The target was a DUF998 domain-containing protein.

Target sequence: MSEESVTDAKMLDWASKATLVLLVLVLWQGASGIANFGYSIGDMNLGSSHGHSGEFAFLVSIAIVAMVVRSKTDSSQLKGMAFGLPVMFLVQIGLGYMMSSMTWSGMLHVMLALGIMSHATILWYHLKSAAS

Starting minibinder sequence: SPFLPDASRPAGRRFRFMVALVAARAGPPPDELLRMIAGDPDDPDQEVYARLLRRYLDDPDGDALFDAMAYLAAQ

Predicted starting complex, target first:
């Protein structure tokens, strides 16, 4: 009874590690995406791989949300920040679909990638702090 | 719309399922979310998506989100 509301700090620590892996993945996605735009020919060669990597990032973000929920944290801030990741990845994937239809969507795609990096870094810090 | 791929295609239903999982916490009606992912009644993945989405809507703190992640990863 008394332990039902105890926050699982080990689960939050795993969530912080998953977020760090996600940061590395997003950096790789940014580098490969920029290289494709810079050489345009590479878009055809890397398009499918880039898309699969974006979906993998979304799945990792879902796992992070699940870990934060299972930690039983009372922090609405942690839960809200964690939930923001899959939202932003969905928008990113949707913008990728729109790039063939709207010329400005590529610019938004890059800008959102920077926003994702910022948000994930802040989330990682808060998760690491909450785990300690 | 260019943001939401056509539900008649497998990739479109897959992405719409991802959107529905995230949108389920935003409050759209459950029947609207289920209609969003429907486009080919003969697609076995569509039936799995619908079952997982219903489980998630019924018990957001259960394992449906992990199971959805695992299903999407296995495709």
């Amino acid at each position: 009874m008394s332990e039902e509301s105890v926050t699982d700090a080990k689960m939050l620590d795993w969530a912080s590690k998953a977020t760090l892996v996600l940061l590395v993945l997003v950096l790789w996605q940014g580098a490969s995406g920029i290289a494709n735009f810079g050489y345009s020919i590479g878009d055809m060669n890397l398009g499918s791989s880039h898309g699969h990597s974006g979906e993998f990032a979304f799945l990792v973000s879902i796992a992070i949300v699940a870990m934060v929920v299972r930690s039983k944290t009372d922090s609405s801030q942690l839960k809200g920040m964690a939930f923001g990741l899959p939202v932003m990845f969905l928008v990113q994937i949707g913008l990728g679909y729109m790039m063939s239809s709207m010329t400005w969507s590529g610019m938004l795609h890059v800008m959102l990638a920077l926003g994702i990096m910022s948000h994930a870094t802040i989330l990682w810090y808060h998760l690491k702090s909450a785990a300690s | 719309s260019p943001f939401l791929p056509d539900a008649s295609r497998p990739a479109g239903r897959r992405f719409r399922f991802m959107v529905a999982l995230v949108a389920a916490r935003a409050g759209p009606p459950p029947d609207e979310l289920l209609r969003m992912i429907a486009g080919d009644p003969d697609d076995p993945d569509q039936e799995v998506y619908a079952r997982l989405l219903r489980r998630y809507l019924d018990d957001p703190d259960g394992d449906a989100l992990f199971d959805a992640m695992a299903y999407l990863a296995a495709q």

Nothing here was measured experimentally; all structures and binding effects were computational predictions.

## Trial 1: F3Q+V22A

Predicted affinity following F3Q+V22A turned out far lower than that of the starting design, the first reference. The binder's loop residue Phe3 had rested on target Val91, Gly94 and Met98, while its Val22, in helix 1, had sat among target Phe58, Phe83, Pro86, Val87 and Leu90. The variant could not be placed reliably on the target. Both swaps removed nonpolar surface, a plausible cause, but their effects could not be separated. Neither was kept.

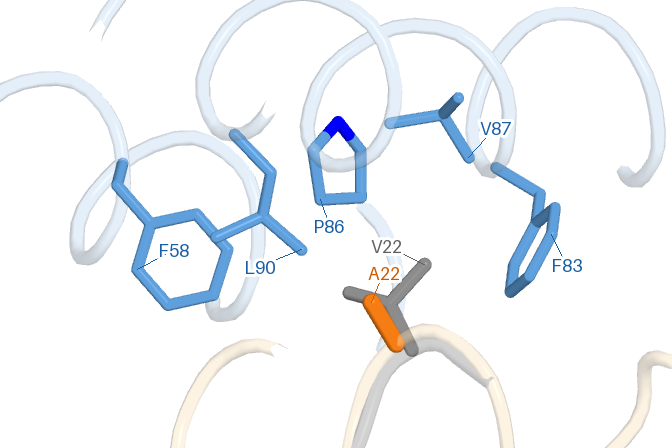
V22A overlaid on the reference pose, with the old side chain gray, the new one orange, and target Phe58, Phe83, Pro86, Val87 and Leu90 blue. Each close-up shows one of several predicted models, with close polar atoms joined by dashes; only those that persist from model to model count as bonds in the text.

## Trial 2: M69I

In terms of predicted binding, M69I made the binder superior to the reference. In binder helix 4, Met69 had touched target Leu59 and Ala63; isoleucine kept Ala63 and traded Leu59 for Ile62. Its shorter, stiffer side chain may have fitted this nonpolar patch more snugly. A salt bridge also appeared between binder Asp61 and target Lys72. This variant became the reference.

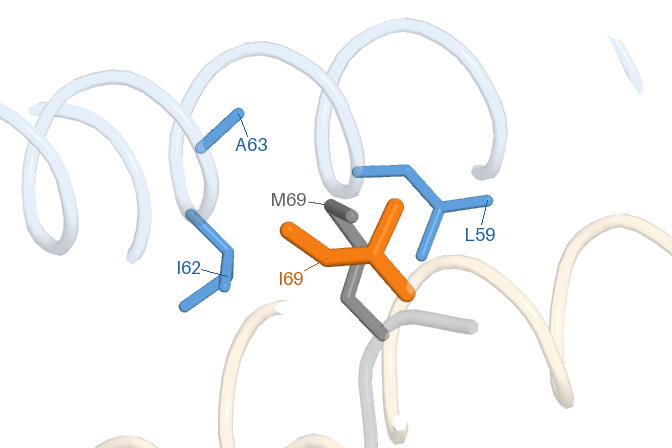
M69I beside target Leu59, Ile62 and Ala63.

## Trial 3: R25F

Once R25F was made, binding was predicted to improve. Arg25, in binder helix 1, had met only target Phe83, whereas phenylalanine also reached Ile62 and Val65. An uncharged ring probably suited these hydrophobic neighbours better than arginine, whose charge is costly to shield from water. Although binder Val22 lost touch with target Phe83, the swap joined M69I in the reference.

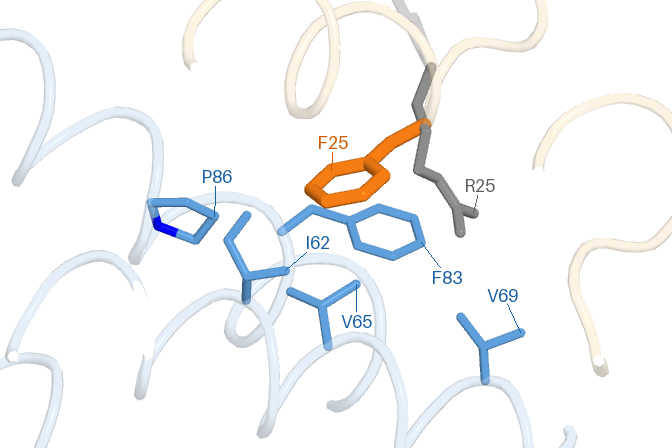
R25F among target Ile62, Val65, Val69, Phe83 and Pro86.

## Trial 4: I69F

With I69F, the modelled complex seemed far more loosely bound. Binder Ile69 had fitted against target Ile62 and Ala63, but with phenylalanine no dependable binding arrangement emerged. Since methionine and isoleucine had both been accommodated, the rigid ring was probably too bulky for this spot. The reference kept Ile69.

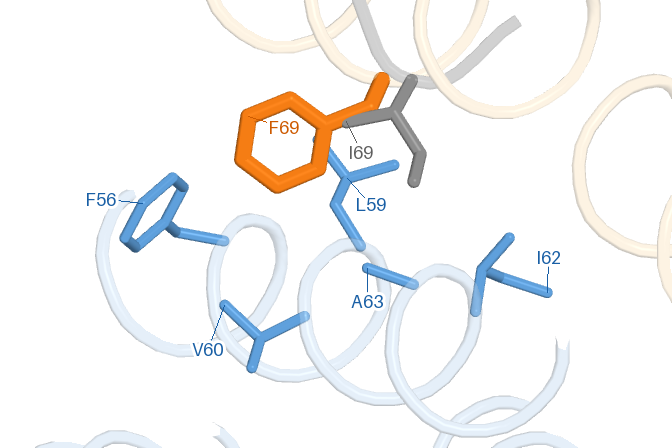
I69F near target Leu59, Ile62 and Ala63.

## Trial 5: L65K

When L65K was introduced into the reference, predicted binding declined sharply. Leu65, in binder helix 4, had lain against target Ile62 and Ala66, and lysine retained only Ala66. Binder Phe25 also lost target Ile62, and the backbone of binder Gly62 lost a hydrogen bond to target Arg70. New contacts at binder Phe3 and Val22 did not compensate. A charge probably disrupted the hydrophobic cluster around target Ile62, and the swap was dropped.

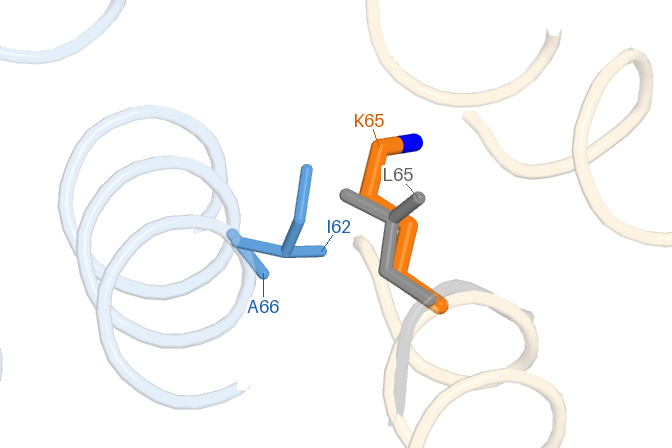
L65K next to target Ile62 and Ala66.

## Trial 6: M18F

With M18F, the design ranked far below the reference in predicted binding. Met18, in binder helix 1, had spanned target Phe58 and Leu90. The ring kept Phe58 but met Glu55 instead of Leu90, and binder Leu65 came away from target Ile62. Methionine can bend into a space that a flat ring cannot, which may explain the difference. Met18 stayed.

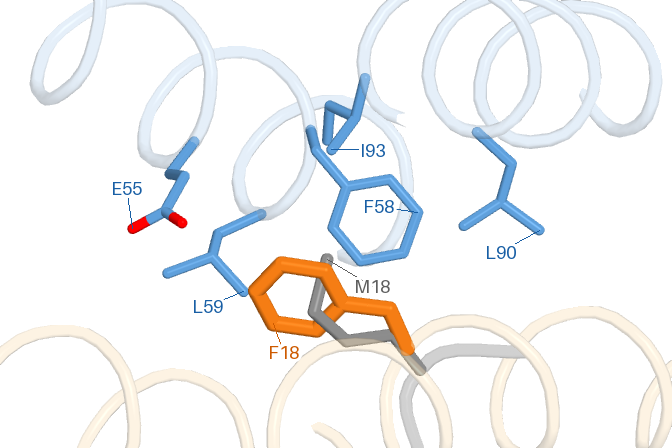
M18F with target Glu55, Phe58 and Leu90.

## Trial 7: F66I

Computed affinity following F66I turned out lower. Phe66, in binder helix 4, had covered target Ala63, Ala66, Met67 and Arg70, whereas isoleucine only grazed Ala66 and Arg70. Small alanines leave a low stretch on a helix surface, and isoleucine probably lacked the reach to fill it. The swap was not retained.

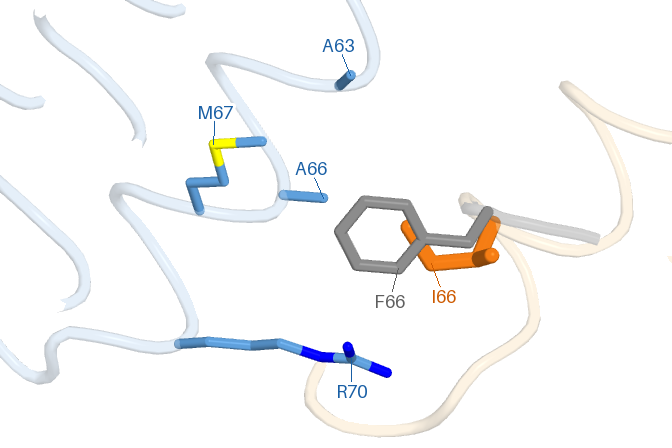
F66I facing target Ala63, Ala66, Met67 and Arg70.

## Trial 8: R14G+F15I

For binding the target, R14G+F15I was predicted to make the binder far inferior to the reference. In binder helix 1, Arg14 had formed a salt bridge with target Glu55, and Phe15 had nestled against target Leu90, Ile93 and Tyr97. The variant's position on the target was uncertain. Losing the charge, losing the ring or loosening the helix with glycine could each have contributed. Both swaps were discarded.

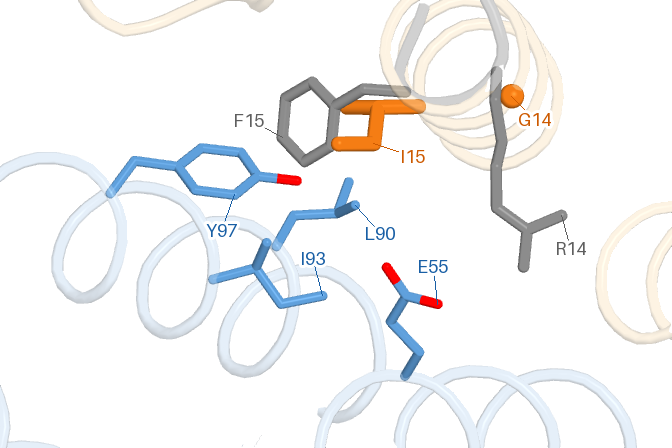
R14G+F15I overlaid on the reference pose, with target Glu55, Leu90, Ile93 and Tyr97.

## Trial 9: V22I

Once V22I was made, modelled binding was severely compromised. Binder Val22 had been surrounded by target Phe58, Pro86, Val87 and Leu90. Isoleucine kept these and added Phe83, but binder Phe25 lost target Ile62. In so enclosed a site, the extra carbon may have wedged the neighbouring surfaces apart, so that a local gain came at a cost to the wider fit. Val22 remained.

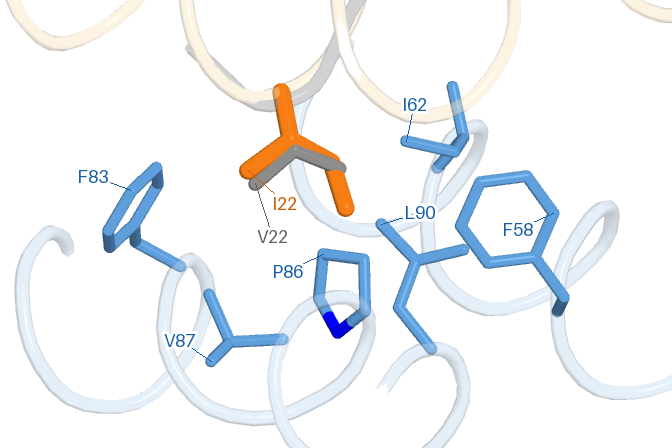
V22I amid target Phe58, Phe83, Pro86, Val87 and Leu90.

## Trial 10: P2L+R14P

With P2L+R14P, the predicted complex seemed much more loosely bound. The binder's loop residue Pro2 had no lasting target contact in this reference, while its Arg14 had paired with target Glu55. No trustworthy placement was found for the variant. Proline cannot form that salt bridge and, lacking a backbone NH, can distort a helix. That made R14P the likelier culprit, though it was not tested alone. Neither swap went forward.

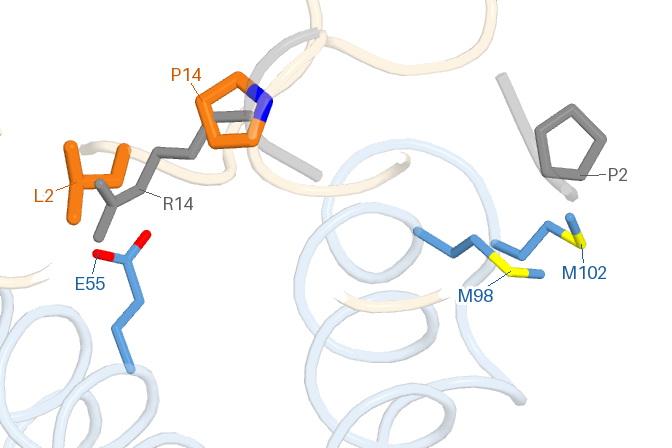
P2L+R14P overlaid on the reference pose, with target Glu55, Met98 and Met102.

## Trial 11: M18I

When M18I was introduced, computed binding declined steeply. Binder Met18 had contacted target Phe58 and Leu90, but the isoleucine variant settled into no convincing position. Isoleucine is similar in size to methionine yet branches next to the backbone. Together with M18F, this suggested that the site needed a slender, flexible chain as well as a hydrophobic one. The reference was unchanged.

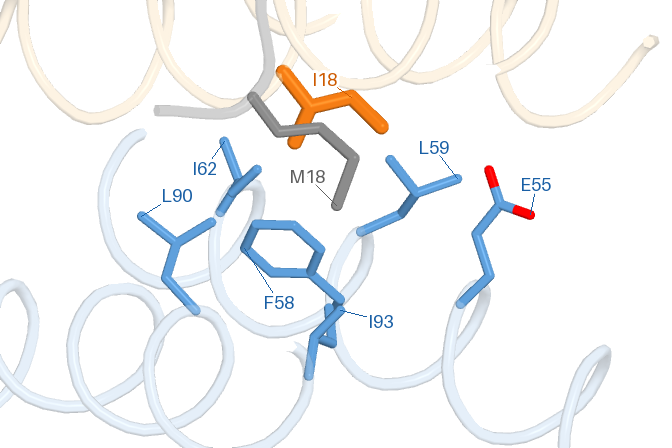
M18I near target Phe58, Ile62 and Leu90.

## Trial 12: L65R+I69F

With L65R+I69F, the binder's expected affinity ranked far below that of the reference. Binder Leu65 and Ile69 had shared target Ile62 and touched target Ala66 and Ala63, respectively. The variant had no well-defined binding mode. I69F had already been very damaging alone, so arginine's part was unclear, although L65K suggested that a positive charge was unwelcome there. The pair was set aside.

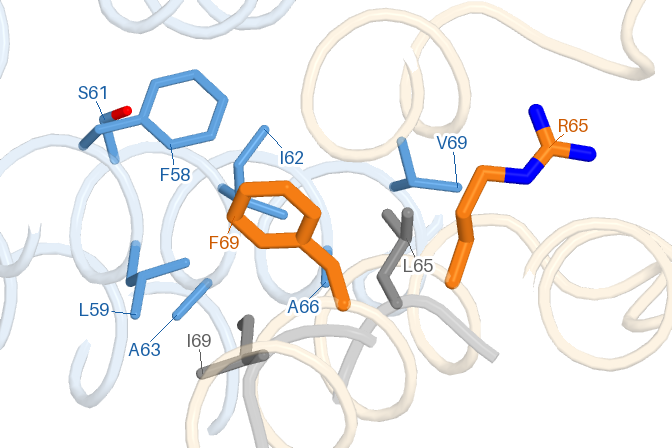
L65R+I69F overlaid on the reference pose, with target Ile62, Ala63 and Ala66.

## Trial 13: F25L

Predicted affinity following F25L turned out lower. Leucine preserved binder Phe25's contacts with target Val65 and Phe83 but fell short of Ile62. Binder Phe3 and Val22 picked up target Val91 and Phe83, respectively, without making up the loss. Because leucine is also nonpolar, the ring's advantage probably involved its reach and shape. Phe25 was retained.

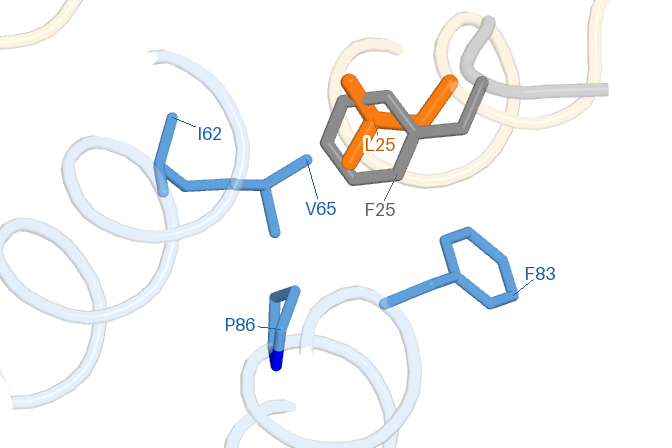
F25L beside target Ile62, Val65, Phe83 and Pro86.

## Trial 14: F15I+F25P

In terms of modelled binding, F15I+F25P left the binder far inferior to the reference. At binder position 15, isoleucine held target Tyr97 but lost Leu90 and Ile93; at position 25, proline held target Phe83 but lost Ile62 and Val65. Binder Gly62 and Leu65 also parted from target Arg70 and Ile62, respectively, while binder Val22 gained target Phe83. Removing both rings probably thinned the interface, and proline may have bent helix 1, but the blame could not be divided. Both swaps were dropped.

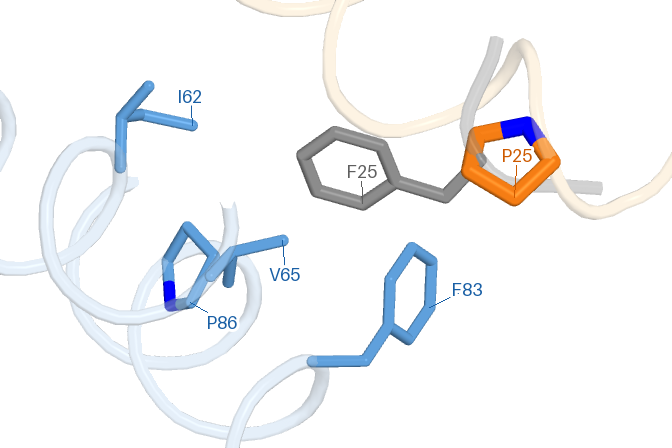
F25P with target Ile62, Val65, Phe83 and Pro86.

## Trial 15: L72M

Once L72M was made, binding was expected to be compromised. In binder helix 4, methionine touched target Leu59 just as Leu72 had, and binder Phe3 and Leu21 even gained target Gly94 and Ile62, respectively. The contacts did not explain the decline. The reference kept Leu72.

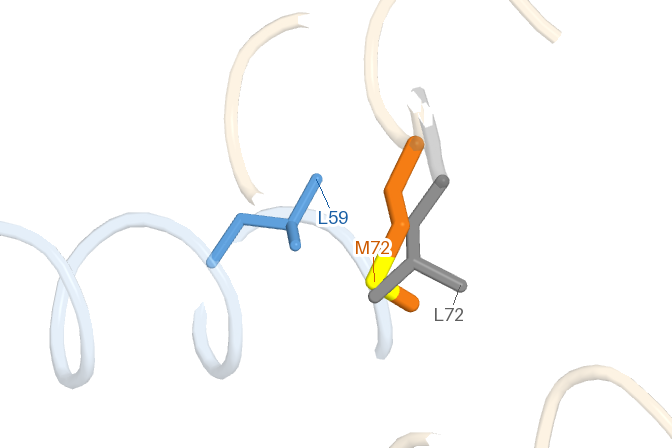
L72M next to target Leu59.

## Trial 16: M36F+L53I

With M36F+L53I, the modelled complex seemed more tightly bound. Neither position 36, in binder helix 2, nor position 53, in helix 3, touched the target consistently before or after. Binder Phe3, however, regained target Val91 and Gly94. The swaps may have adjusted the binder's own packing and thereby its binding face, though neither could be credited alone. Both entered the reference.

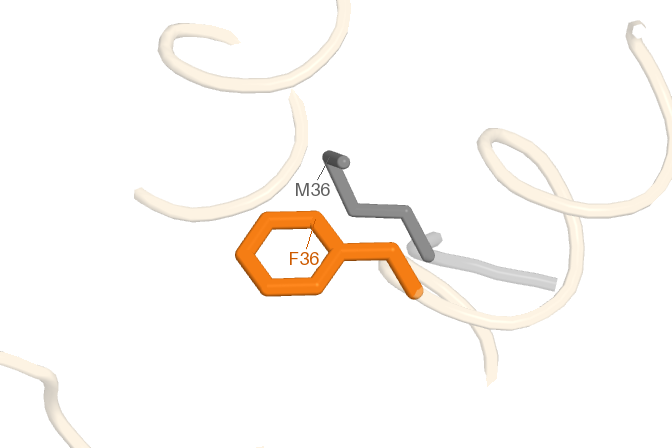
M36F, with no target residue close enough to be drawn.

## Trial 17: A38L

When A38L was introduced into the new reference, predicted binding declined. Neither alanine nor leucine at this binder loop position made a persistent contact with the target, but binder Phe3 lost target Val91 and Gly94. The larger side chain may have shifted the fold, again pointing to an indirect effect. The swap was not kept.

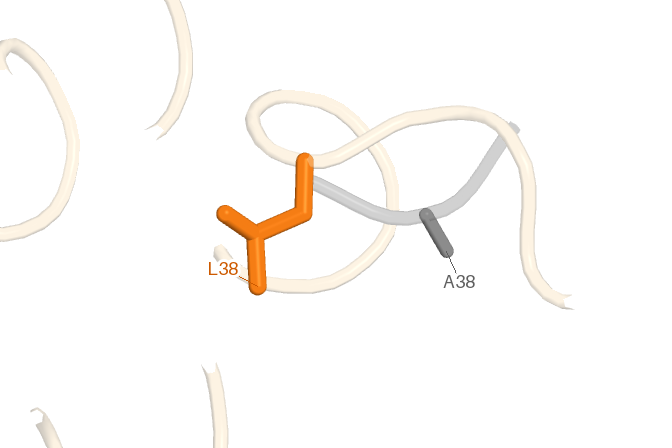
A38L, with no target residue near enough to show.

## The resulting design

The best design overall carried R25F+M36F+L53I+M69I. It was predicted to bind far better than the starting design, and its interface was modelled with confidence.

Final sequence: SPFLPDASRPAGRRFRFMVALVAAFAGPPPDELLRFIAGDPDDPDQEVYARLIRRYLDDPDGDALFDAIAYLAAQ

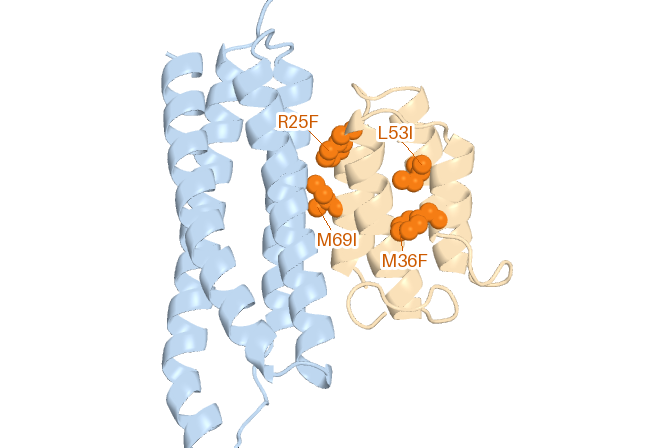
The final complex, with the target pale blue, the binder pale orange and the side chains that differ from the start as orange spheres.

## What this target wants from a binder

The predictions favored a closely fitted hydrophobic face built from binder helices 1 and 4. In helix 1, they preferred flexible Met18 against target Phe58 and Leu90, small Val22 beside target Pro86 and Val87, and aromatic Phe25 spanning target Ile62, Val65 and Phe83. In helix 4, they preferred aliphatic Leu65 and Ile69 around target Ile62, a broad Phe66 ring over target Ala66 and Arg70, and Leu72 on target Leu59.

Polar contacts accompanied this face: binder Arg14, Asp61 and Asp63 paired with target Glu55, Lys72 and Arg70, respectively, and the binder's Gly62 backbone also bonded to that arginine. Binder Phe3 and Phe15 covered the target helix from Leu90 to Met98. None of these binder positions was changed alone, so their individual worth was less certain.

The predictions argued against a positive charge at binder position 65, extra bulk at 22 or 69, a ring or branch at 18, and loss of the rings at 25 or 66. Glycine and proline in helix 1 also looked risky, though they appeared only in paired swaps. Across the interface, the favored side chains matched the target in shape as well as hydrophobicity, and even positions away from it could shift predicted binding in either direction.